# Single replacements in a minibinder against a CYTH domain protein

The target was a CYTH domain-containing protein from Erysipelotrichaceae, and the sequence used may represent just one domain of it.

Target sequence: MLNNQERELKVLLTREQYEKLLNSYDFNSPVLQKNTYYDSADEELKNKKIGLRIRMIGNQNILTVKKPKDAITKYEYEFPISDESISIENLHPSERDHLESIIHVDQPVYPTVVFETVRYNLQTQDATISLDQTDFDGHRDYELEYEYLEDHDGISKLNEFLKPIGIQYEKNGPSKLARAFQYKNQDKENL

Starting 64-residue minibinder: MMTKEQELAWLVKYSLKYDVDPALYKAALRAWNRMEDSGSPAADAEWQRLLAEVREEVKRKERQ

Modelled complex:
């Protein structure tokens, strides 16, 4: 993975499609991830299409910054942080310095959305395939992510992988972050 | 005897298959996180208790 780039194809699934794929392939044991995203009150990062999150997996906390590049590619900067650093406000000085070397935010940041993902992984020679069940506080959806490990015809390989459910890749839909906001807005509209 | 990873896999798969009560499922996932974080016998016992509650709901729904 050169230049801190993440290339991936994403496919939203129905519950039945998710279950079918999970049962069709020998995925690794699942991992539970808790994701907390951060932004300023005036949405400075959202306006720049930048994602800032802390991901908790077991006793590991990982800070991630994603910056846009193109339709299937993002710049991704990740580093481990202390298990005491449960929020951006609580970062140790060295962790804050590291974050500031990656992004500049003029305003304080606060948690915006939180969601939990159960992720199964399957690694092929060319890609890591993730099968995700994500809970967004009263909403749940399902997604496959096909992340390139090296350059190859990923669409063809993904379409082969999708044969048990009879669909083909067309384009990436909204991110989990975008969907989290969509669900949150839906809940406000239905009050 | 199932490994811890196999227990989480079972929880996810069977909770999906039988539409286990969302509140119980979320409680079990939180207990899993606490067990993984601390590793204490108390956290492990709470995980096992909630996993057993999910198993009982699955058994009830299988009989339908």
């Amino acid at each position: 993975m050169l230049n801190n780039q993440e290339r991936e194809l994403k496919v939203l699934l129905t519950r039945e499609q998710y279950e079918k794929l999970l049962n069709s392939y020998d995925f690794n044991s699942p991992v539970l991830q808790k994701n907390t995203y951060y932004d300023s009150a005036d949405e400075e990062l959202k306006n720049k299409k930048i994602g800032l999150r802390i991901r908790m997996i077991g006793n590991q906390n990982i800070l991630t910054v994603k910056k846009p590049k193109d339709a299937i590619t993002k710049y991704e900067y990740e580093f481990p942080i202390s298990d005491e650093s449960i929020s951006i406000e609580n970062l140790h000085p060295s962790e804050r310095d590291h974050l500031e070397s990656i992004i500049h935010v003029d305003q304080p940041v606060y948690p915006t959305v939180v969601f939990e993902t159960v992720r199964y992984n399957l690694q092929t020679q060319d890609a890591t395939i993730s099968l995700d069940q994500t809970d967004f506080d009263g909403h749940r959806d399902y997604e496959l992510e096909y992340e390139y490990l090296e350059d190859h015809d990923g669409i063809s390989k993904l379409n082969e992988f999708l044969k048990p459910i009879g669909i083909q890749y067309e384009k990436n839909g909204p991110s989990k972050l975008a969907r989290a906001f969509q669900y949150k807005n839906q809940d406000k509209e239905n009050l | 005897m199932m490994t811890k990873e196999q227990e989480l896999a079972w929880l996810v798969k069977y909770s999906l298959k039988y539409d286990v009560d969302p509140a119980l499922y979320k409680a079990a996932l939180r207990a899993w996180n606490r067990m993984e974080d601390s590793g204490s016998p108390a956290a492990d016992a709470e995980w096992q208790r909630l996993l057993a509650e999910v198993r009982e709901e699955v058994k009830r729904k299988e009989r339908q």

The site on the target took in helix residues R15, Y18, E19 and L22, strand residues L32, M56, V118, Y120, Q133, D135, R140 and Y142, and loop residues S29, P30, G58, N59 and G138.

All structures and effects were computed, not measured, with each effect reflecting how a model rated the predicted interface. Each candidate was made from the working design, meaning the best design up to that point, and compared with it.

## Candidate 1: A9T

A9T, in the binder's first helix, ranked worse than the starting design. Neither sequence could be placed reliably on the target, so contacts offered no explanation. Threonine branches at its beta carbon and suits a helix less well than alanine, which may have contributed.

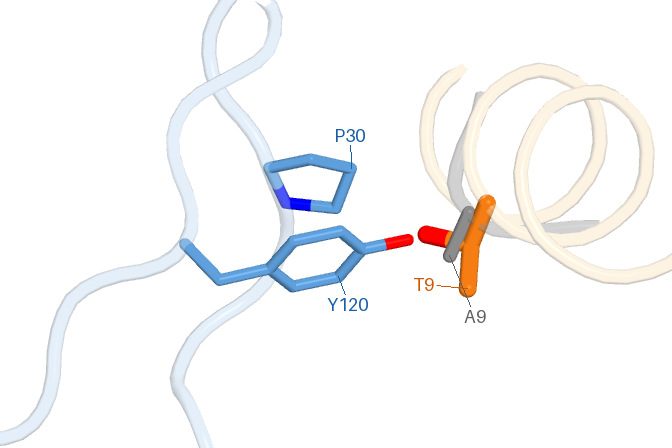
A9T is shown near target P30 and Y120, with the old side chain in gray, the new one in orange and target residues in blue. In every panel, a dashed line is a polar contact in that particular model; the discussion ignores those that don't recur across predictions.

## Candidate 2: L29V

Computed binding went down with L29V, in the second helix. Valine kept the position hydrophobic, but it is shorter than leucine and less favorable in a helix. With the binder's placement uncertain before and after, the decline could not be traced to a contact.

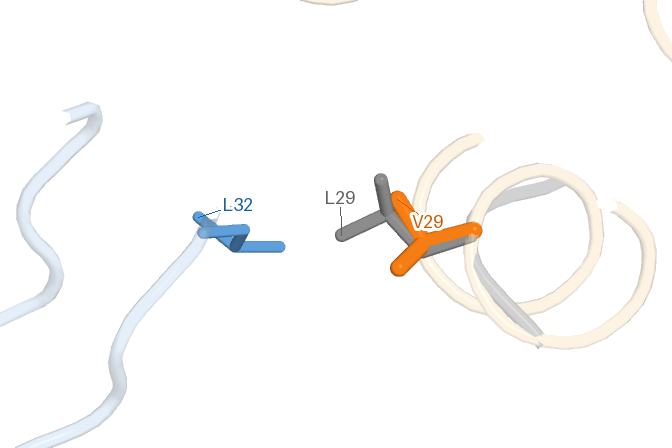
L29V appears beside target L32, with the old binder laid onto the new pose.

## Candidate 3: K26N

Replacing the second-helix lysine in K26N left the ranking about the same. The new N26 formed a hydrogen bond to target R140, whereas K26 had no dependable contacts to compare. An amide oxygen is a reasonable partner for arginine, but this bond came with no predicted gain, and the replacement was not kept.

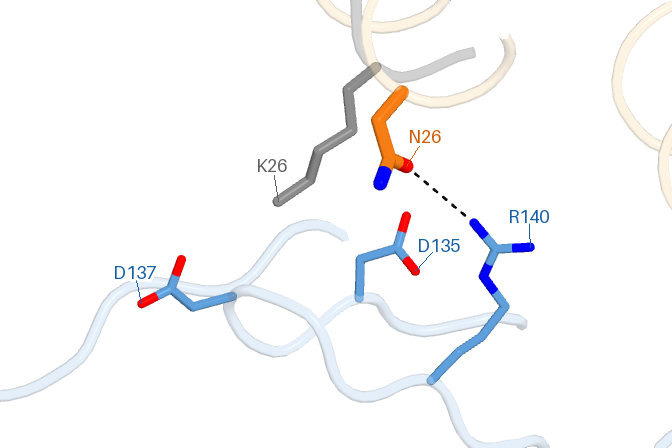
K26N is drawn with target D135, D137 and R140.

## Candidate 4: Y25W

The predicted effect of Y25W was negative. It exchanged a phenol ring on the second helix for a larger indole and removed the hydroxyl. Neither version settled into a trustworthy arrangement with the target, leaving open whether size or hydrogen bonding mattered.

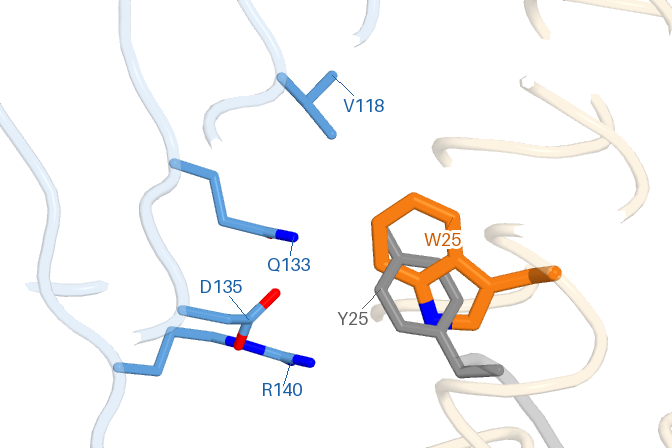
Y25W is shown among target V118, Q133, D135 and R140.

## Candidate 5: D19N

The D19N candidate was expected to be a weaker binder. This replacement, in the loop between the first two helices, removed a negative charge while keeping nearly the same shape. That suggested the charge was useful, although both complexes were too uncertain to identify a partner for it.

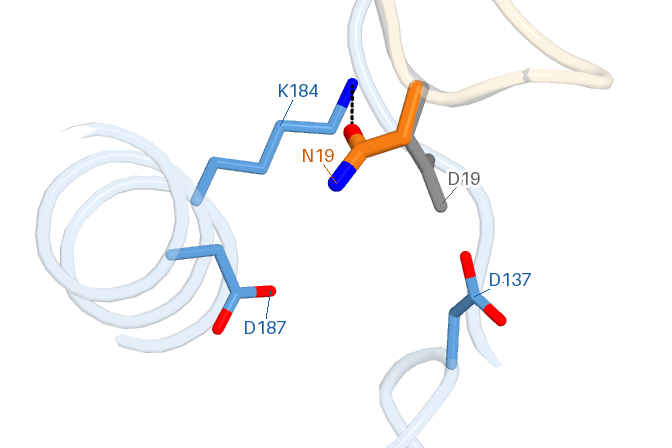
D19N appears with target D137, K184 and D187, with the old binder superimposed on the new pose.

## Candidate 6: K26Y

K26Y was predicted to impair binding. An aromatic ring thus fared worse at this second-helix position than the small amide had. Both removed the lysine's charge, so bulk or shape was the likelier cause, though there were no reliable contacts to check. The starting sequence remained the working design.

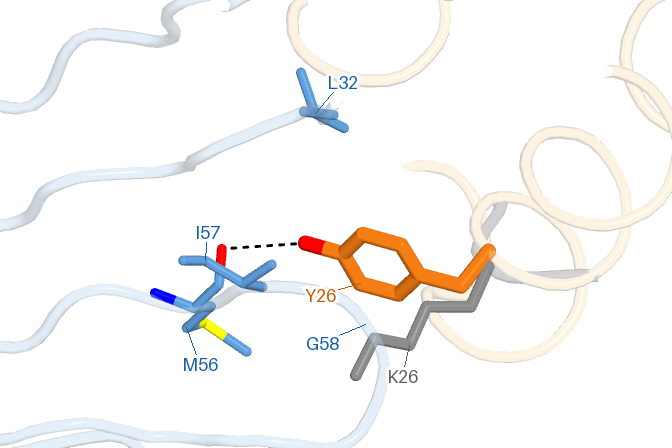
K26Y is drawn with target L32, M56, I57 and G58, with the old binder overlaid on the new pose.

## Candidate 7: P22D

With P22D, computed binding went up sharply. The proline version had lacked a well-defined position on the target, whereas D22, early in the second helix, formed a salt bridge with target R140.

Pairing a carboxylate with this positively charged strand residue plausibly anchored the helix. Removing proline's rigid ring may also have helped, and the two effects were not separated. P22D was carried into the working design.

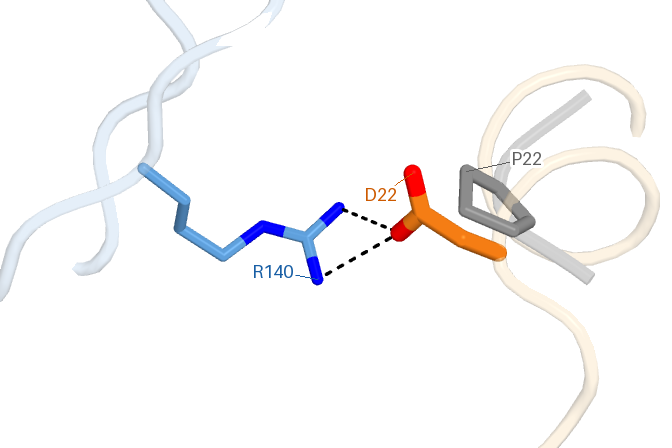
P22D is shown with target R140.

## Candidate 8: E36F

E36F made little difference to predicted binding. Glutamate and phenylalanine, late in the second helix, both rested against target G58. Glycine offers mostly backbone surface, so a large hydrophobic ring may have found nothing extra to bury. E36 was retained.

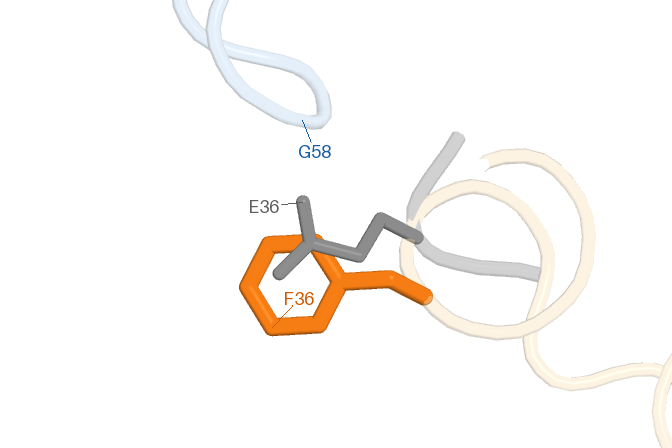
E36F appears next to target G58.

## Candidate 9: D37Q

D37Q, one residue further along the second helix, ranked far better. D37 had only grazed target G58 and N59, while Q37 packed against G58.

A carboxylate is costly to strip of water without a positive partner, so a neutral side chain probably sat more easily against this target loop. The working design became P22D+D37Q.

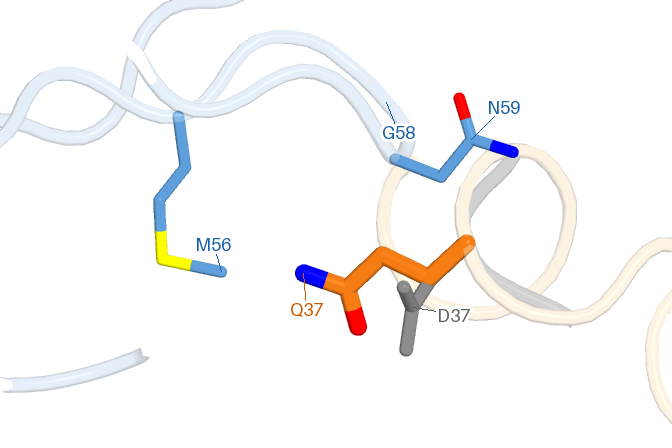
D37Q is drawn with target M56, G58 and N59.

## Candidate 10: K17Y

Computed binding fell with K17Y, in the first helix, and K17 stayed. Both side chains made only glancing contact with target E19, but the candidate also lost the packing of binder Q37 against target G58.

Lysine may have offered a longer-range attraction to the glutamate that tyrosine could not. The distant loss was another possible cause, and showed why the whole interface needed checking after a local change.

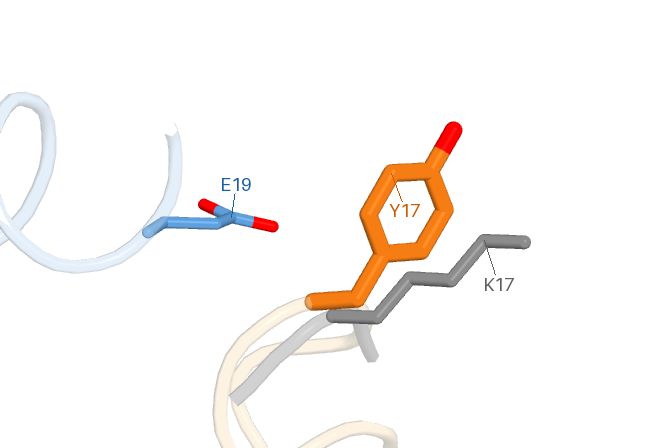
K17Y is shown beside target E19.

## Candidate 11: A9W

A9W had a strongly negative predicted effect and was set aside. A9 had lain against target P30, and with tryptophan there the binder could no longer be placed with confidence. A space that fitted a methyl group probably had no room for an indole.

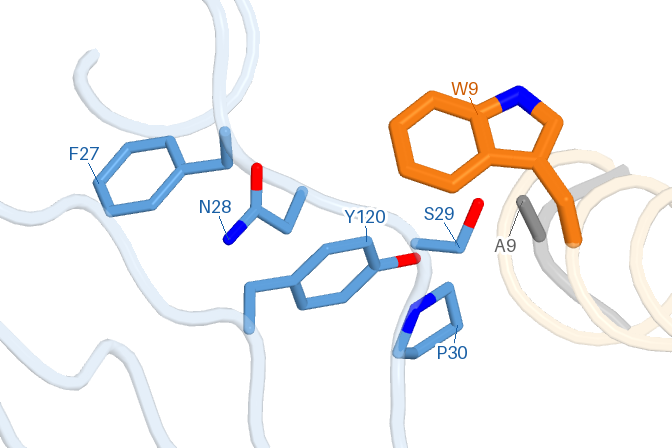
A9W appears with target F27, N28, S29, P30 and Y120.

## Candidate 12: L29F

The L29F candidate was expected to be a much weaker binder. L29 had made a hydrophobic contact with target V118, whereas the phenylalanine version had no dependable binding arrangement.

Valine had also ranked worse here, in the starting design. Together the results suggested that leucine's particular length and shape mattered beyond its hydrophobicity, and L29 was kept.

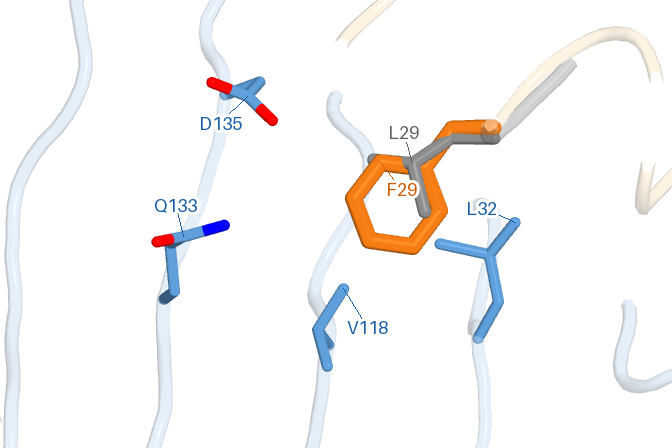
L29F is drawn with target L32, V118, Q133 and D135.

## Candidate 13: Q37S

Q37S ranked about level with the working design. Serine lay against target G58 as glutamine had, despite being much shorter. This supported the inference that the earlier gain came from removing aspartate's charge more than from glutamine's reach. Q37 remained in place.

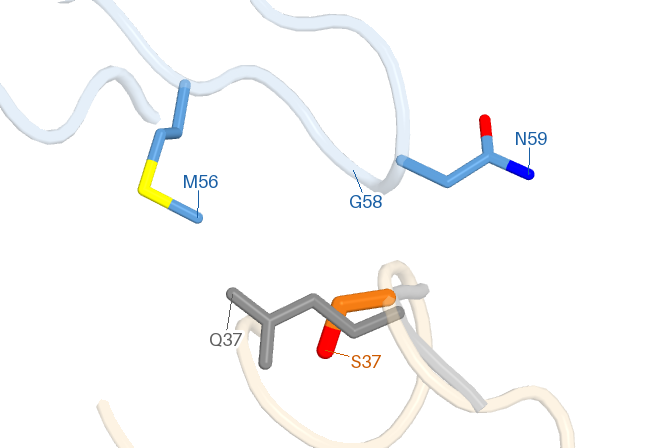
Q37S is shown with target M56, G58 and N59.

## Candidate 14: A9D

A9D was predicted to improve binding. D9 preserved alanine's packing against target P30 and added a hydrogen bond to target Y120. One helical turn away, binder K13 gained a contact with the same tyrosine.

Aspartate seemed compact enough to fit where tryptophan had not, and its carboxylate is a good acceptor for a tyrosine hydroxyl. Polarity alone may not have sufficed, since threonine had ranked worse, albeit in the starting design. A9D joined the working design.

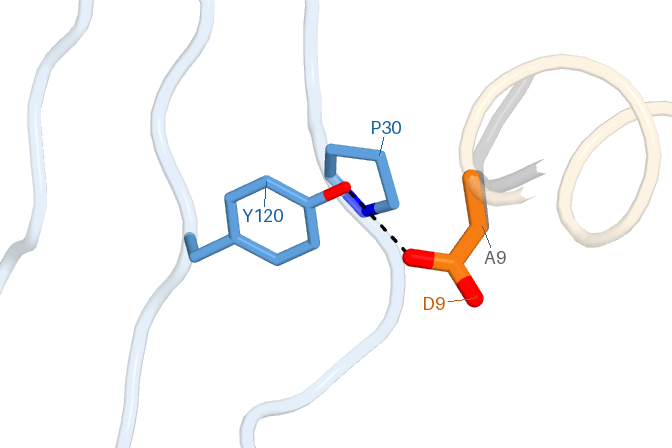
A9D appears with target P30 and Y120.

## Candidate 15: V12G

Computed binding dropped steeply with V12G, in the first helix. V12 had packed against target V118 and Y120, while G12 only brushed target P30 and Y120, and the binder shifted.

Binder E5 lost its contact with target S29, and binder L8 and D9 lost theirs with target P30. Instead, L8 moved onto target S29 and binder K26 met target L32, while binder D22 came close to the like-charged target D135. Glycine probably both emptied a hydrophobic contact and loosened the helix. V12 was retained.

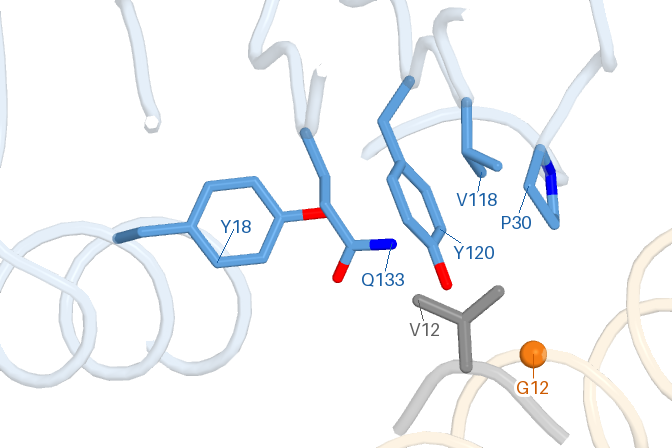
V12G is drawn with target Y18, P30, V118, Y120 and Q133.

## The design with A9D+P22D+D37Q

Candidate 14, carrying A9D+P22D+D37Q, was the best of the series. It ranked far better than the starting design, and its interface was predicted with confidence.

Final sequence: MMTKEQELDWLVKYSLKYDVDDALYKAALRAWNRMEQSGSPAADAEWQRLLAEVREEVKRKERQ

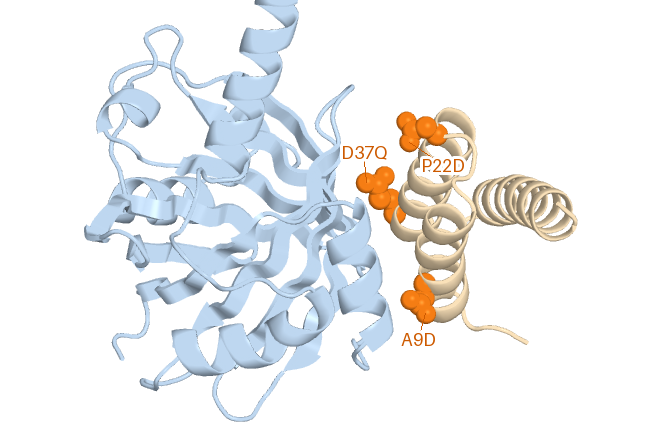
The whole final complex is shown with the target in pale blue, the binder in pale orange and the side chains that differ from the start as orange spheres.

## What this target wants from a binder

The predictions favored two helices presenting closely fitted hydrophobic side chains. Binder V12 covered target V118 and Y120, and binder L29 also met V118. Binder L16 lay against target R15, Y18 and E19, with a backbone hydrogen bond to R15. Further packing came from binder E5 on target S29, L8 on target P30, K13 on target L22 and Y120, and W32 and N33 on target L32. Of these positions, only 12 and 29 were varied.

Around that packing, the predictions favored acidic residues that had a specific partner. Binder D22 and D19 formed salt bridges with target R140 and R15 respectively, and the compact D9 hydrogen bonded to target Y120. Tyrosine was preferred to tryptophan at binder position 25, where it finally hydrogen bonded to target Q133 and packed against Q133 and R140. Beside target G58, binder position 37 favored a neutral polar residue, either glutamine or serine, while position 36 accepted glutamate or phenylalanine.

The largest predicted penalties came from tryptophan at binder position 9, glycine at 12 and phenylalanine at 29, and from leaving proline at 22 or aspartate at 37. Tyrosine at 17 was also disfavored. So were threonine at 9, asparagine at 19, tryptophan at 25, tyrosine at 26 and valine at 29, although these were assessed only while the binder's placement was uncertain.